User: The target is a YtzH-like family protein from Bacillaceae.

Target sequence: MSLTHNNQVQLLEDILNNHLEDCCGTVSECQQLERLVQSLLGNQAIPEQMQPLLENIYAYCQEGCQSNDLNNHIHSNQEQLSQWVGEIDTYSALL

Starting minibinder: MSERIKRRLARRIERLAKFLKWIAELKGEEEEGRRIYEGVLEARNIEDPEELKRVVREIYEEYRRFVVDEEQAEALRHLVKDILAIAEEELNQ

In silico complex, binder last:
């Protein structure tokens, strides 16, 4: 039995908040984010409104996993990270 | 360790503790989950990066059979790798 979608959303938000607050992260975190997002995109319990949000986070993760300067990638996306965390908070209330 | 590194590690240790607690809850073992959570959180008190790496590897070895599918096993591996990577950065300073 896999984690619940609520657990996955909490884990996703935790990692994004770390990137937002610390302005740095690890490649392993980006890989985990990518897999979390893939799992959530396939879950019908997730609000349809979250789909564009999750697709944007997925692209962020893929770019981070392939980046030769992950911390710069995270720095460049601070405004988007802040927006995404706010959207997650909004949509998490619908779960 | 610096205060910044300690905060980064503490957050990842708490994430690992929450993950293992969630796995226990999925098995119907809520009290064991609480004990696991509190026990793993104590790793936040470890100041020596070498000791932290050793303790986190021991947590992995103890709980690798606790997970029941490849998705959980992969998540556990990533959570552990995150902590080990940050501790290793501190050692290379």
């Amino acid at each position: 039995m896999s984690l619940t979608h609520n657990n996955q959303v909490q884990l996703l938000e935790d990692i994004l908040n770390n990137h937002l607050e610390d302005c740095c992260g690890t490649v392993s975190e980006c890989q985990q984010l990518e897999r979390l997002v893939q799992s959530l995109l396939g879950n019908q319990a997730i609000p349809e409104q979250m789909q564009p949000l999750l697709e944007n986070i997925y692209a962020y993760c893929q770019e981070g996993c392939q980046s030769n300067d992950l911390n710069n990638h995270i720095h460049s996306n601070q405004e988007q990270l802040s927006q995404w965390v706010g959207e997650i908070d909004t949509y998490s209330a619908l779960l | 360790m610096s205060e910044r590194i300690k905060r980064r590690l503490a957050r990842r240790i708490e994430r690992l503790a929450k993950f293992l607690k969630w796995i226990a809850e999925l098995k119907g073992e809520e009290e064991e989950g609480r004990r696991i959570y509190e026990g793993v959180l104590e790793a936040r008190n470890i100041e020596d990066p070498e000791e932290l790496k050793r303790v986190v590897r021991e947590i992995y070895e103890e709980y690798r059979r606790f997970v029941v599918d490849e998705e959980q096993a992969e998540a556990l591996r990533h959570l552990v790798k995150d902590i080990l990577a940050i501790a290793e950065e501190e050692l290379n300073q």

Reply: Every structure and outcome here is a computed prediction, and none has been confirmed by experiment.

User: What is the predicted verdict on V68E/Q72Y: tighter, looser or the same binding?

Reply: Much looser. In the starting binder, loop residue Val68 grazes target Met1, and Gln72 on helix 4 hydrogen-bonds to that methionine's backbone. The variant cannot be placed reliably, so whether the added charge or the bulky ring is responsible stays unclear.

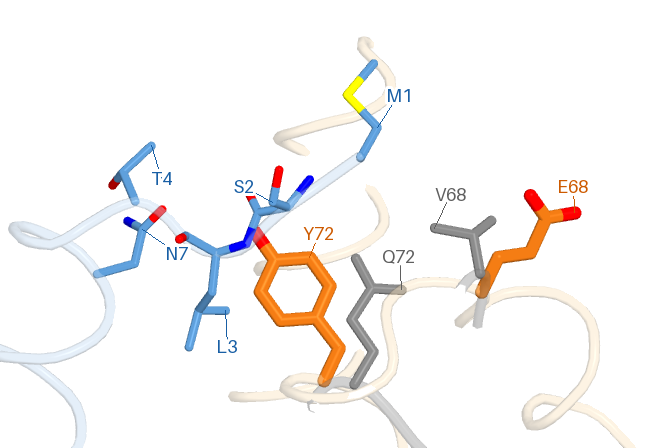
V68E/Q72Y near target Met1, Ser2 and Leu3, with old side chains gray, new ones orange and target residues blue. Dashes in these pictures mark polar contacts in a single prediction; the discussion ignores those that don't recur across predictions.

User: If Q72L/K81E were the only difference, would predicted binding stay the same?

Reply: Yes, about the same. Binder Leu72 gives up the backbone hydrogen bond but rests against target Met1, Ser2 and Leu3, perhaps a fair exchange. Binder Glu71 loses its bond to target Ser2, while position 81 only skims target Ser28 with either charge. The starting binder remains the working design.

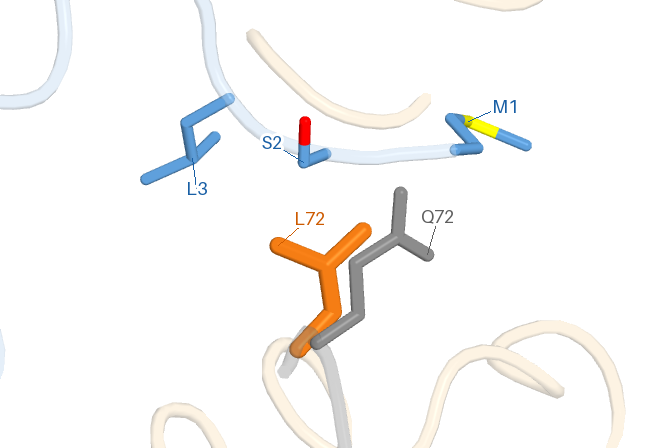
Q72L beside target Met1, Ser2 and Leu3.

User: Is the D69N/E71K variant expected to bind less well than the working design?

Reply: Yes, far less well. Binder Asp69 and Glu71 both hydrogen-bond to target Ser2, and Glu71 also reaches target Gln8. Neutralizing one acid and reversing the other's charge may disrupt these bonds, though no dependable structure emerges to show it.

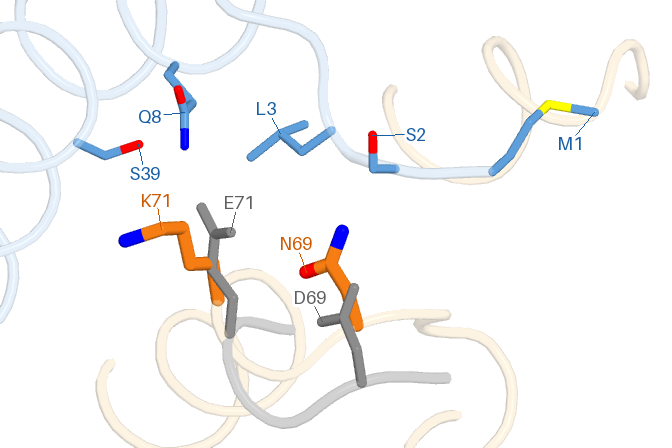
D69N/E71K near target Ser2, Gln8 and Ser39.

User: Would the R8K/K18Y variant lose grip in the predictions?

Reply: Yes, its grip loosens greatly. On binder helix 1, Arg8 lies against target Asp22 and Cys24, and Lys18 forms a salt bridge with target Asp14. Lysine keeps the charge at position 8, but tyrosine cannot form that bridge. The variant's placement is too uncertain to reveal more.

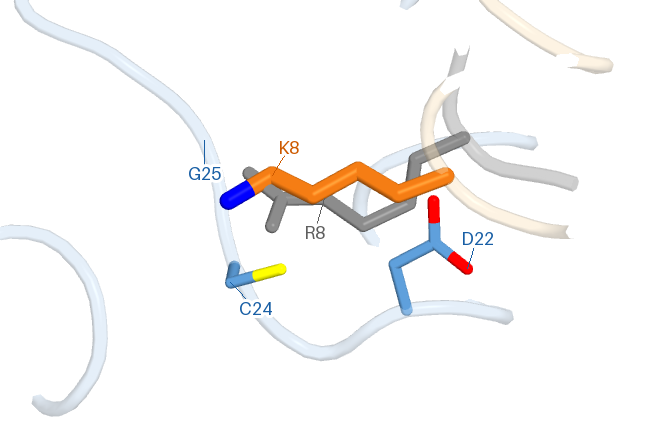
R8K near target Asp22, Cys24 and Gly25.

User: Is L26Q/L79V predicted to be the better binder?

Reply: No, it is predicted worse. Binder Leu26 covers target Met1 and Leu3, greasy neighbors that probably suit a polar glutamine less. Binder Leu79 only brushes target Gln32. With no trustworthy arrangement for the variant, neither replacement can be singled out.

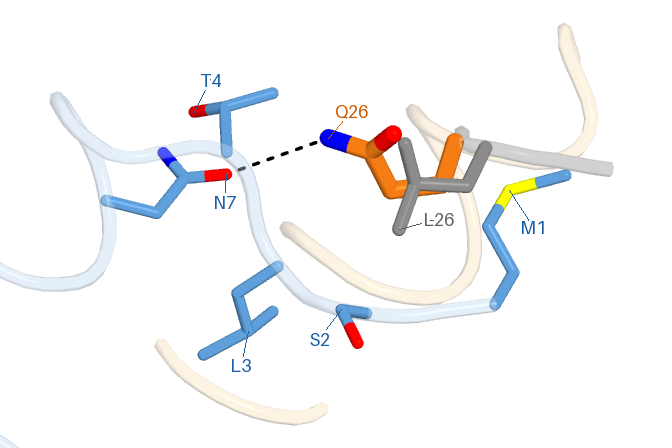
L26Q near target Met1 and Leu3.

User: How does modelled binding come out for R11Q/I23V: tighter, looser or unchanged?

Reply: Tighter. Binder Arg11 bridges to target Glu21 and Asp22, whereas Gln11 hydrogen-bonds to target Asn18. Binder Arg7 now pairs with Asp22, which may make the old bridges dispensable. Position 23 stays on the fringe of target Leu3. Both replacements enter the working design.

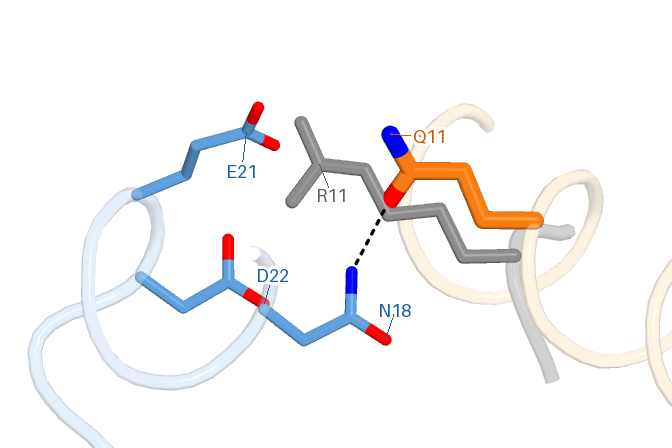
R11Q beside target Asn18, Glu21 and Asp22.

User: With A75L/L79M as the only change, would predicted binding hold steady?

Reply: No, it increases greatly. Both helix 4 positions start out hardly reaching target Gln32. Now binder Leu75 settles against it, and Met79 extends to target Leu11. The longer hydrophobic side chains plausibly fill spare room between the proteins. Binder His78 and Asp82 lose hydrogen bonds to target Ser28, but His78 gains one to target Gln31. The working design takes both replacements.

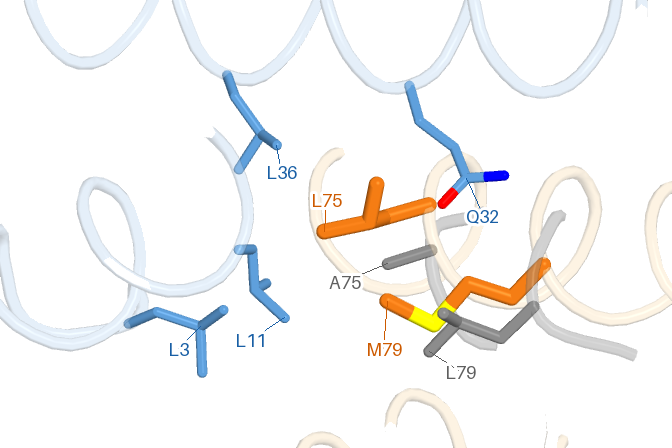
A75L/L79M with target Leu11, Gln32 and Leu36.

User: Does R4Q/D82E bind less well in the predictions?

Reply: Yes, much less well. Binder Arg4 hydrogen-bonds to the backbone of target Asp22, while Gln4 finds no lasting partner. The longer binder Glu82 trades aspartate's bond to target Thr26 for one to Gln32 and remains near the like-charged target Glu29. Binder Arg8 also loses a salt bridge to Asp22, so several losses may add up.

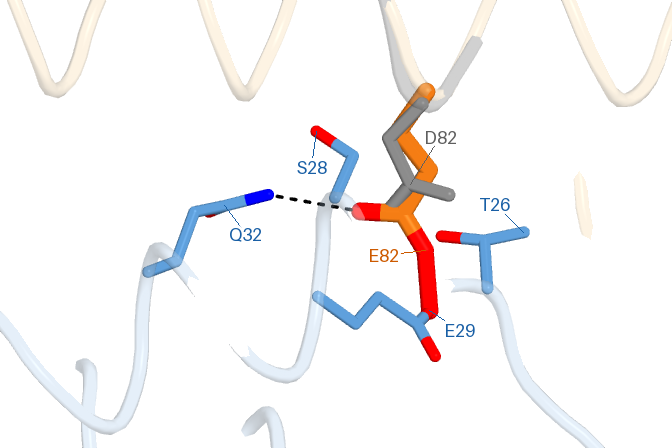
D82E among target Thr26, Ser28, Glu29 and Gln32.

User: Would W22Q/H78I be expected to lose its hold on the target?

Reply: Yes, its hold weakens sharply. Binder Trp22 spreads across target Leu3, Asn7, Gln10 and Leu11. Gln22 keeps Leu3 and hydrogen-bonds to Asn7, but covers less surface. Binder Ile78 cannot make histidine's hydrogen bond to target Gln31 and sits against target Arg35 and Leu36 instead. Either loss could matter.

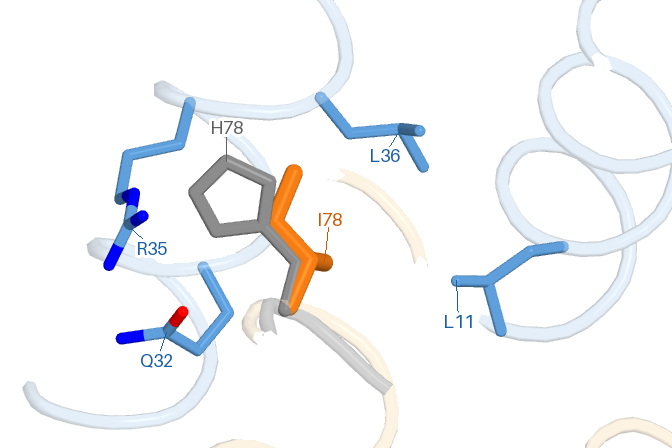
H78I near target Gln32, Arg35 and Leu36, with the old binder overlaid on the new pose.

User: Is W22Q/A85I predicted to improve on the working design?

Reply: No, it is predicted far worse. Binder Gln22 engages only target Asn7, and binder Lys18 slips off target Gln10. Position 85 just grazes target Thr26 as either alanine or isoleucine, making the missing tryptophan ring the likelier cause.

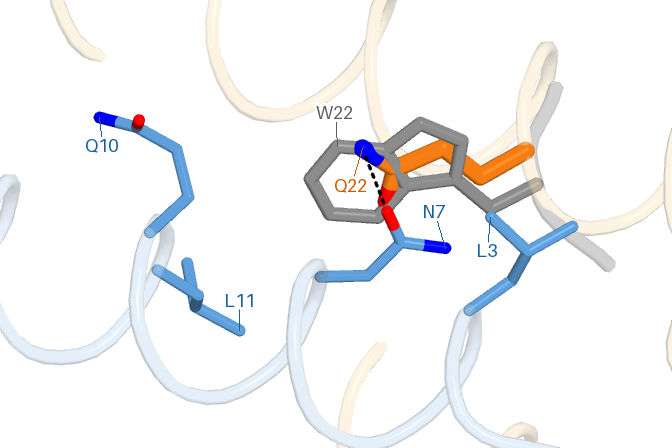
W22Q beside target Leu3, Asn7, Gln10 and Leu11.

User: What is the computed verdict on R4Y/H78I: tighter, looser or the same?

Reply: Far looser. Binder Tyr4 skims target Asp22 and Cys24 without arginine's backbone bond, and binder Arg8 and Arg12 lose their salt bridges to Asp22. Binder Ile78 touches target Ser28 and Gln32 but offers Gln31 no hydrogen bond. Polar anchoring seems to suffer on both helices.

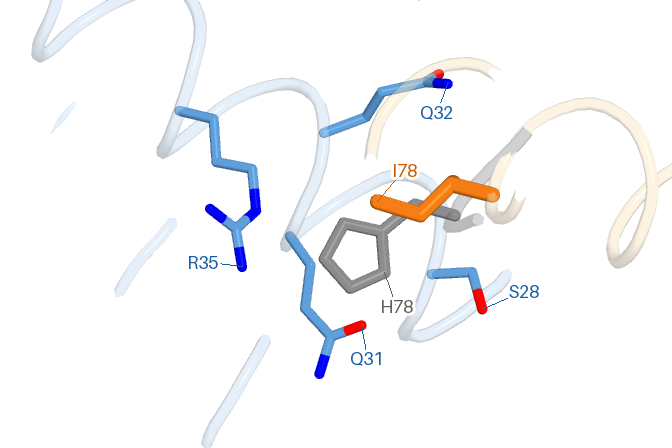
H78I beside target Ser28, Gln31 and Gln32.

User: If only R4Y/W22Q changed, would modelled binding remain the same?

Reply: No, it falls steeply, and the complex has no convincing arrangement. The binder loses both the arginine that holds target Asp22 and the ring that covers target Leu11 and its neighbors, which may unmoor helix 1 at both ends.

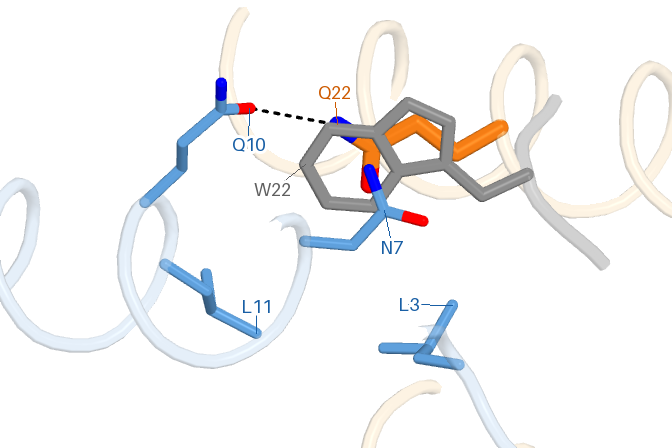
W22Q near target Leu3, Asn7, Gln10 and Leu11.

User: Is R77E/A85I expected to bind less well?

Reply: No, it is expected to bind better. Binder Ile85 now rests on target Thr26, which alanine scarcely reaches. Position 77 has no stable partner before or after, yet binder Glu71 and Leu75 gain contact with target Arg35. The extra contact may help, but Ile85 only grazes Thr26 when paired with W22Q, so its benefit may depend on context. Both replacements join the working design.

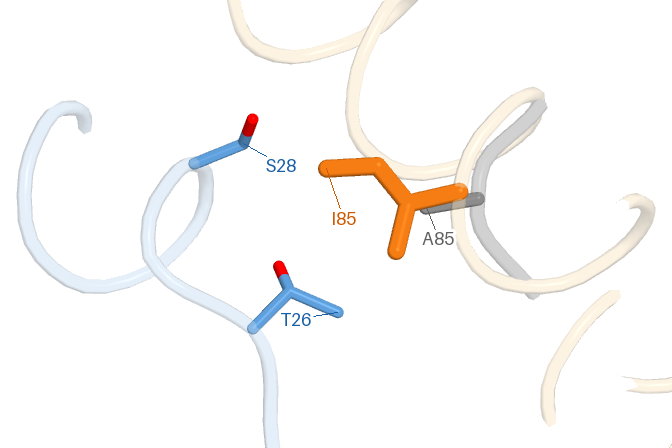
A85I beside target Thr26 and Ser28.

User: Would R12Y/W22Y lose grip, going by the predictions?

Reply: Yes, its grip loosens. Binder Arg12 lies against target Asn18 and bridges to Asp22 and Glu29, whereas uncharged Tyr12 engages only Glu29. Binder Tyr22 keeps target Asn7 and Leu11 but misses Gln10. Binder Arg4, Arg7 and Arg8 also lose contacts with Asp22, suggesting a weaker hold on this acidic patch.

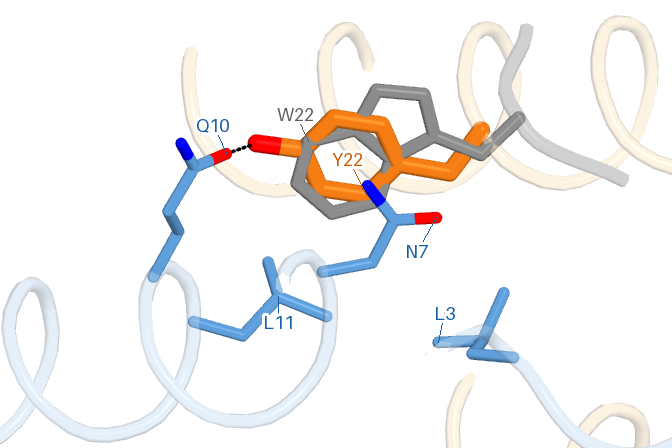
W22Y beside target Asn7, Gln10 and Leu11.

User: Is K18R/K27R predicted to be the stronger binder?

Reply: No, it is predicted comparable. Binder Arg18 reproduces lysine's hydrogen bond to target Gln10 and salt bridge to Asp14, so either long, positive side chain appears to serve. Binder position 27 has no consistent target partner either way. The working design is unchanged.

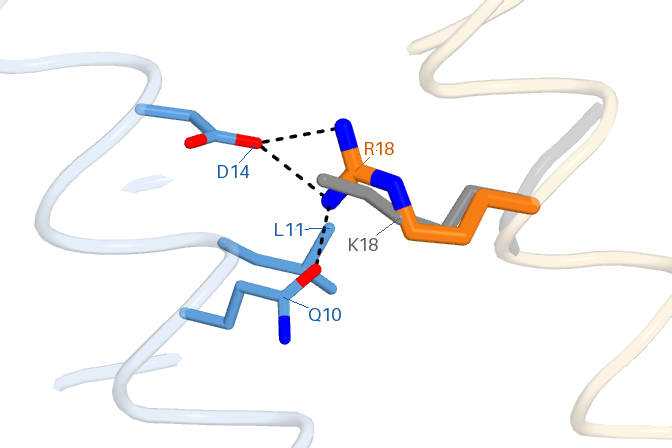
K18R beside target Gln10 and Asp14.

User: Is modelled binding for R7K/K18Y tighter, looser or the same?

Reply: Much looser, with no reliable placement. Binder Lys7 could in principle keep arginine's bridge to target Asp22, but Tyr18 has no charge for target Asp14. Both K18Y variants fare badly while K18R is tolerated, hinting that this charge matters, although each also swaps an arginine for lysine.

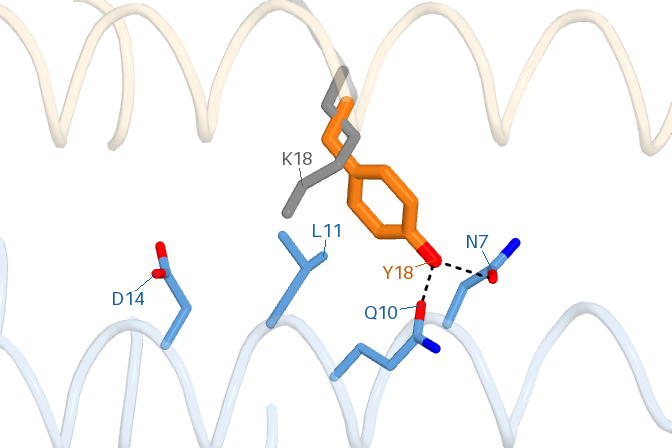
K18Y near target Gln10 and Asp14.

User: Would R8Y/W22Y leave predicted binding where it is?

Reply: No, it drops a long way. Binder Tyr8 leaves arginine's place against target Asp22 to touch Cys24 and hydrogen-bond to the Gly25 backbone. Binder Tyr22 again misses target Gln10, suggesting its smaller ring is an incomplete substitute. Binder Arg4 and Gln11 also lose their hydrogen bonds to target Asp22 and Asn18, respectively.

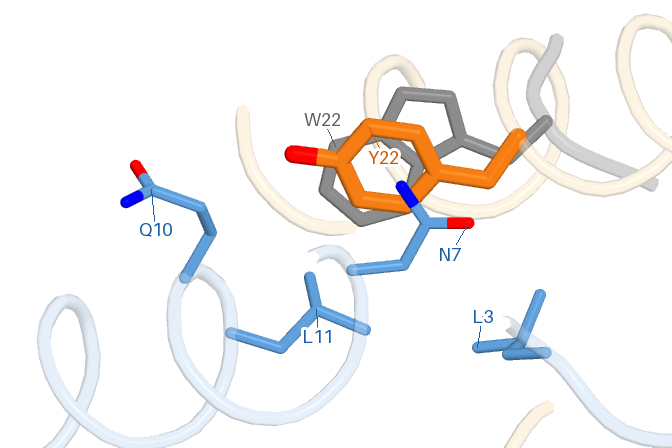
W22Y with target Asn7, Gln10 and Leu11.

User: Does H78N/M79V bind less well in the predictions?

Reply: Yes, far less well. Binder Asn78 still touches target Gln32 but lacks histidine's bond to Gln31, and the short Val79 no longer reaches target Leu11. Binder Glu71 and Leu75 also come away from target Arg35. Reach seems important here, though the two effects cannot be separated.

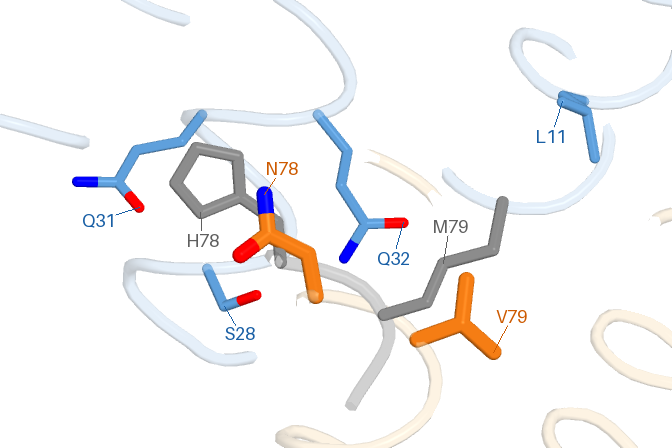
H78N/M79V with target Leu11, Gln31 and Gln32.

User: Which design comes out best overall?

Reply: The working design carrying R11Q/I23V/A75L/R77E/L79M/A85I. It is predicted to bind far better than the starting binder, with a confidently modelled interface.

Final sequence: MSERIKRRLAQRIERLAKFLKWVAELKGEEEEGRRIYEGVLEARNIEDPEELKRVVREIYEEYRRFVVDEEQAELLEHMVKDILIIAEEELNQ

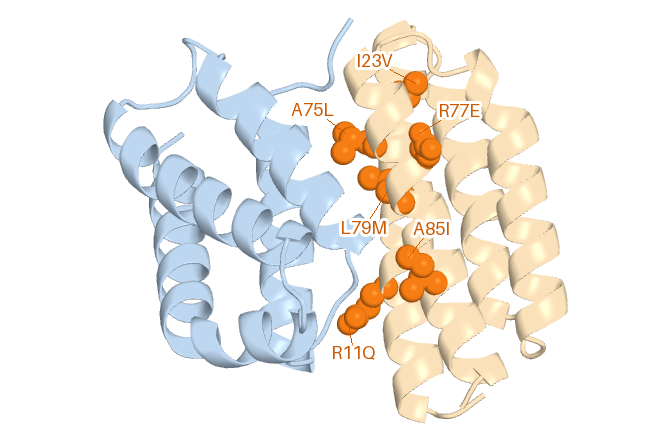
The whole final complex, target pale blue and binder pale orange, with side chains that differ from the start as orange spheres.

User: What does this target want from a binder?

Reply: The predictions favor an interface carried by binder helices 1 and 4, though paired replacements leave each position's role an inference.

On helix 1, they favor arginines at 4, 7, 8 and 12 around target Asp22 and Glu29, and lysine or arginine at 18 for target Asp14. Neutral glutamine suits position 11, beside target Asn18. Position 22 does best with tryptophan's broad ring across target Asn7, Gln10 and Leu11, with leucine at 26 covering target Leu3.

On helix 4, the largest predicted gain comes from Leu75 and Met79 together, filling in toward target Gln32 and Leu11. Binder Ile85 adds contact with target Thr26. Around these, the predictions favor polar partners: binder Glu71 for target Gln8 and Ser39, His78 for target Gln31, and Asp82 for target Thr26.

They argue against tyrosine in place of helix 1's positive residues, smaller side chains at 22, 78 or 79, and removing the acids at 69 and 71 together.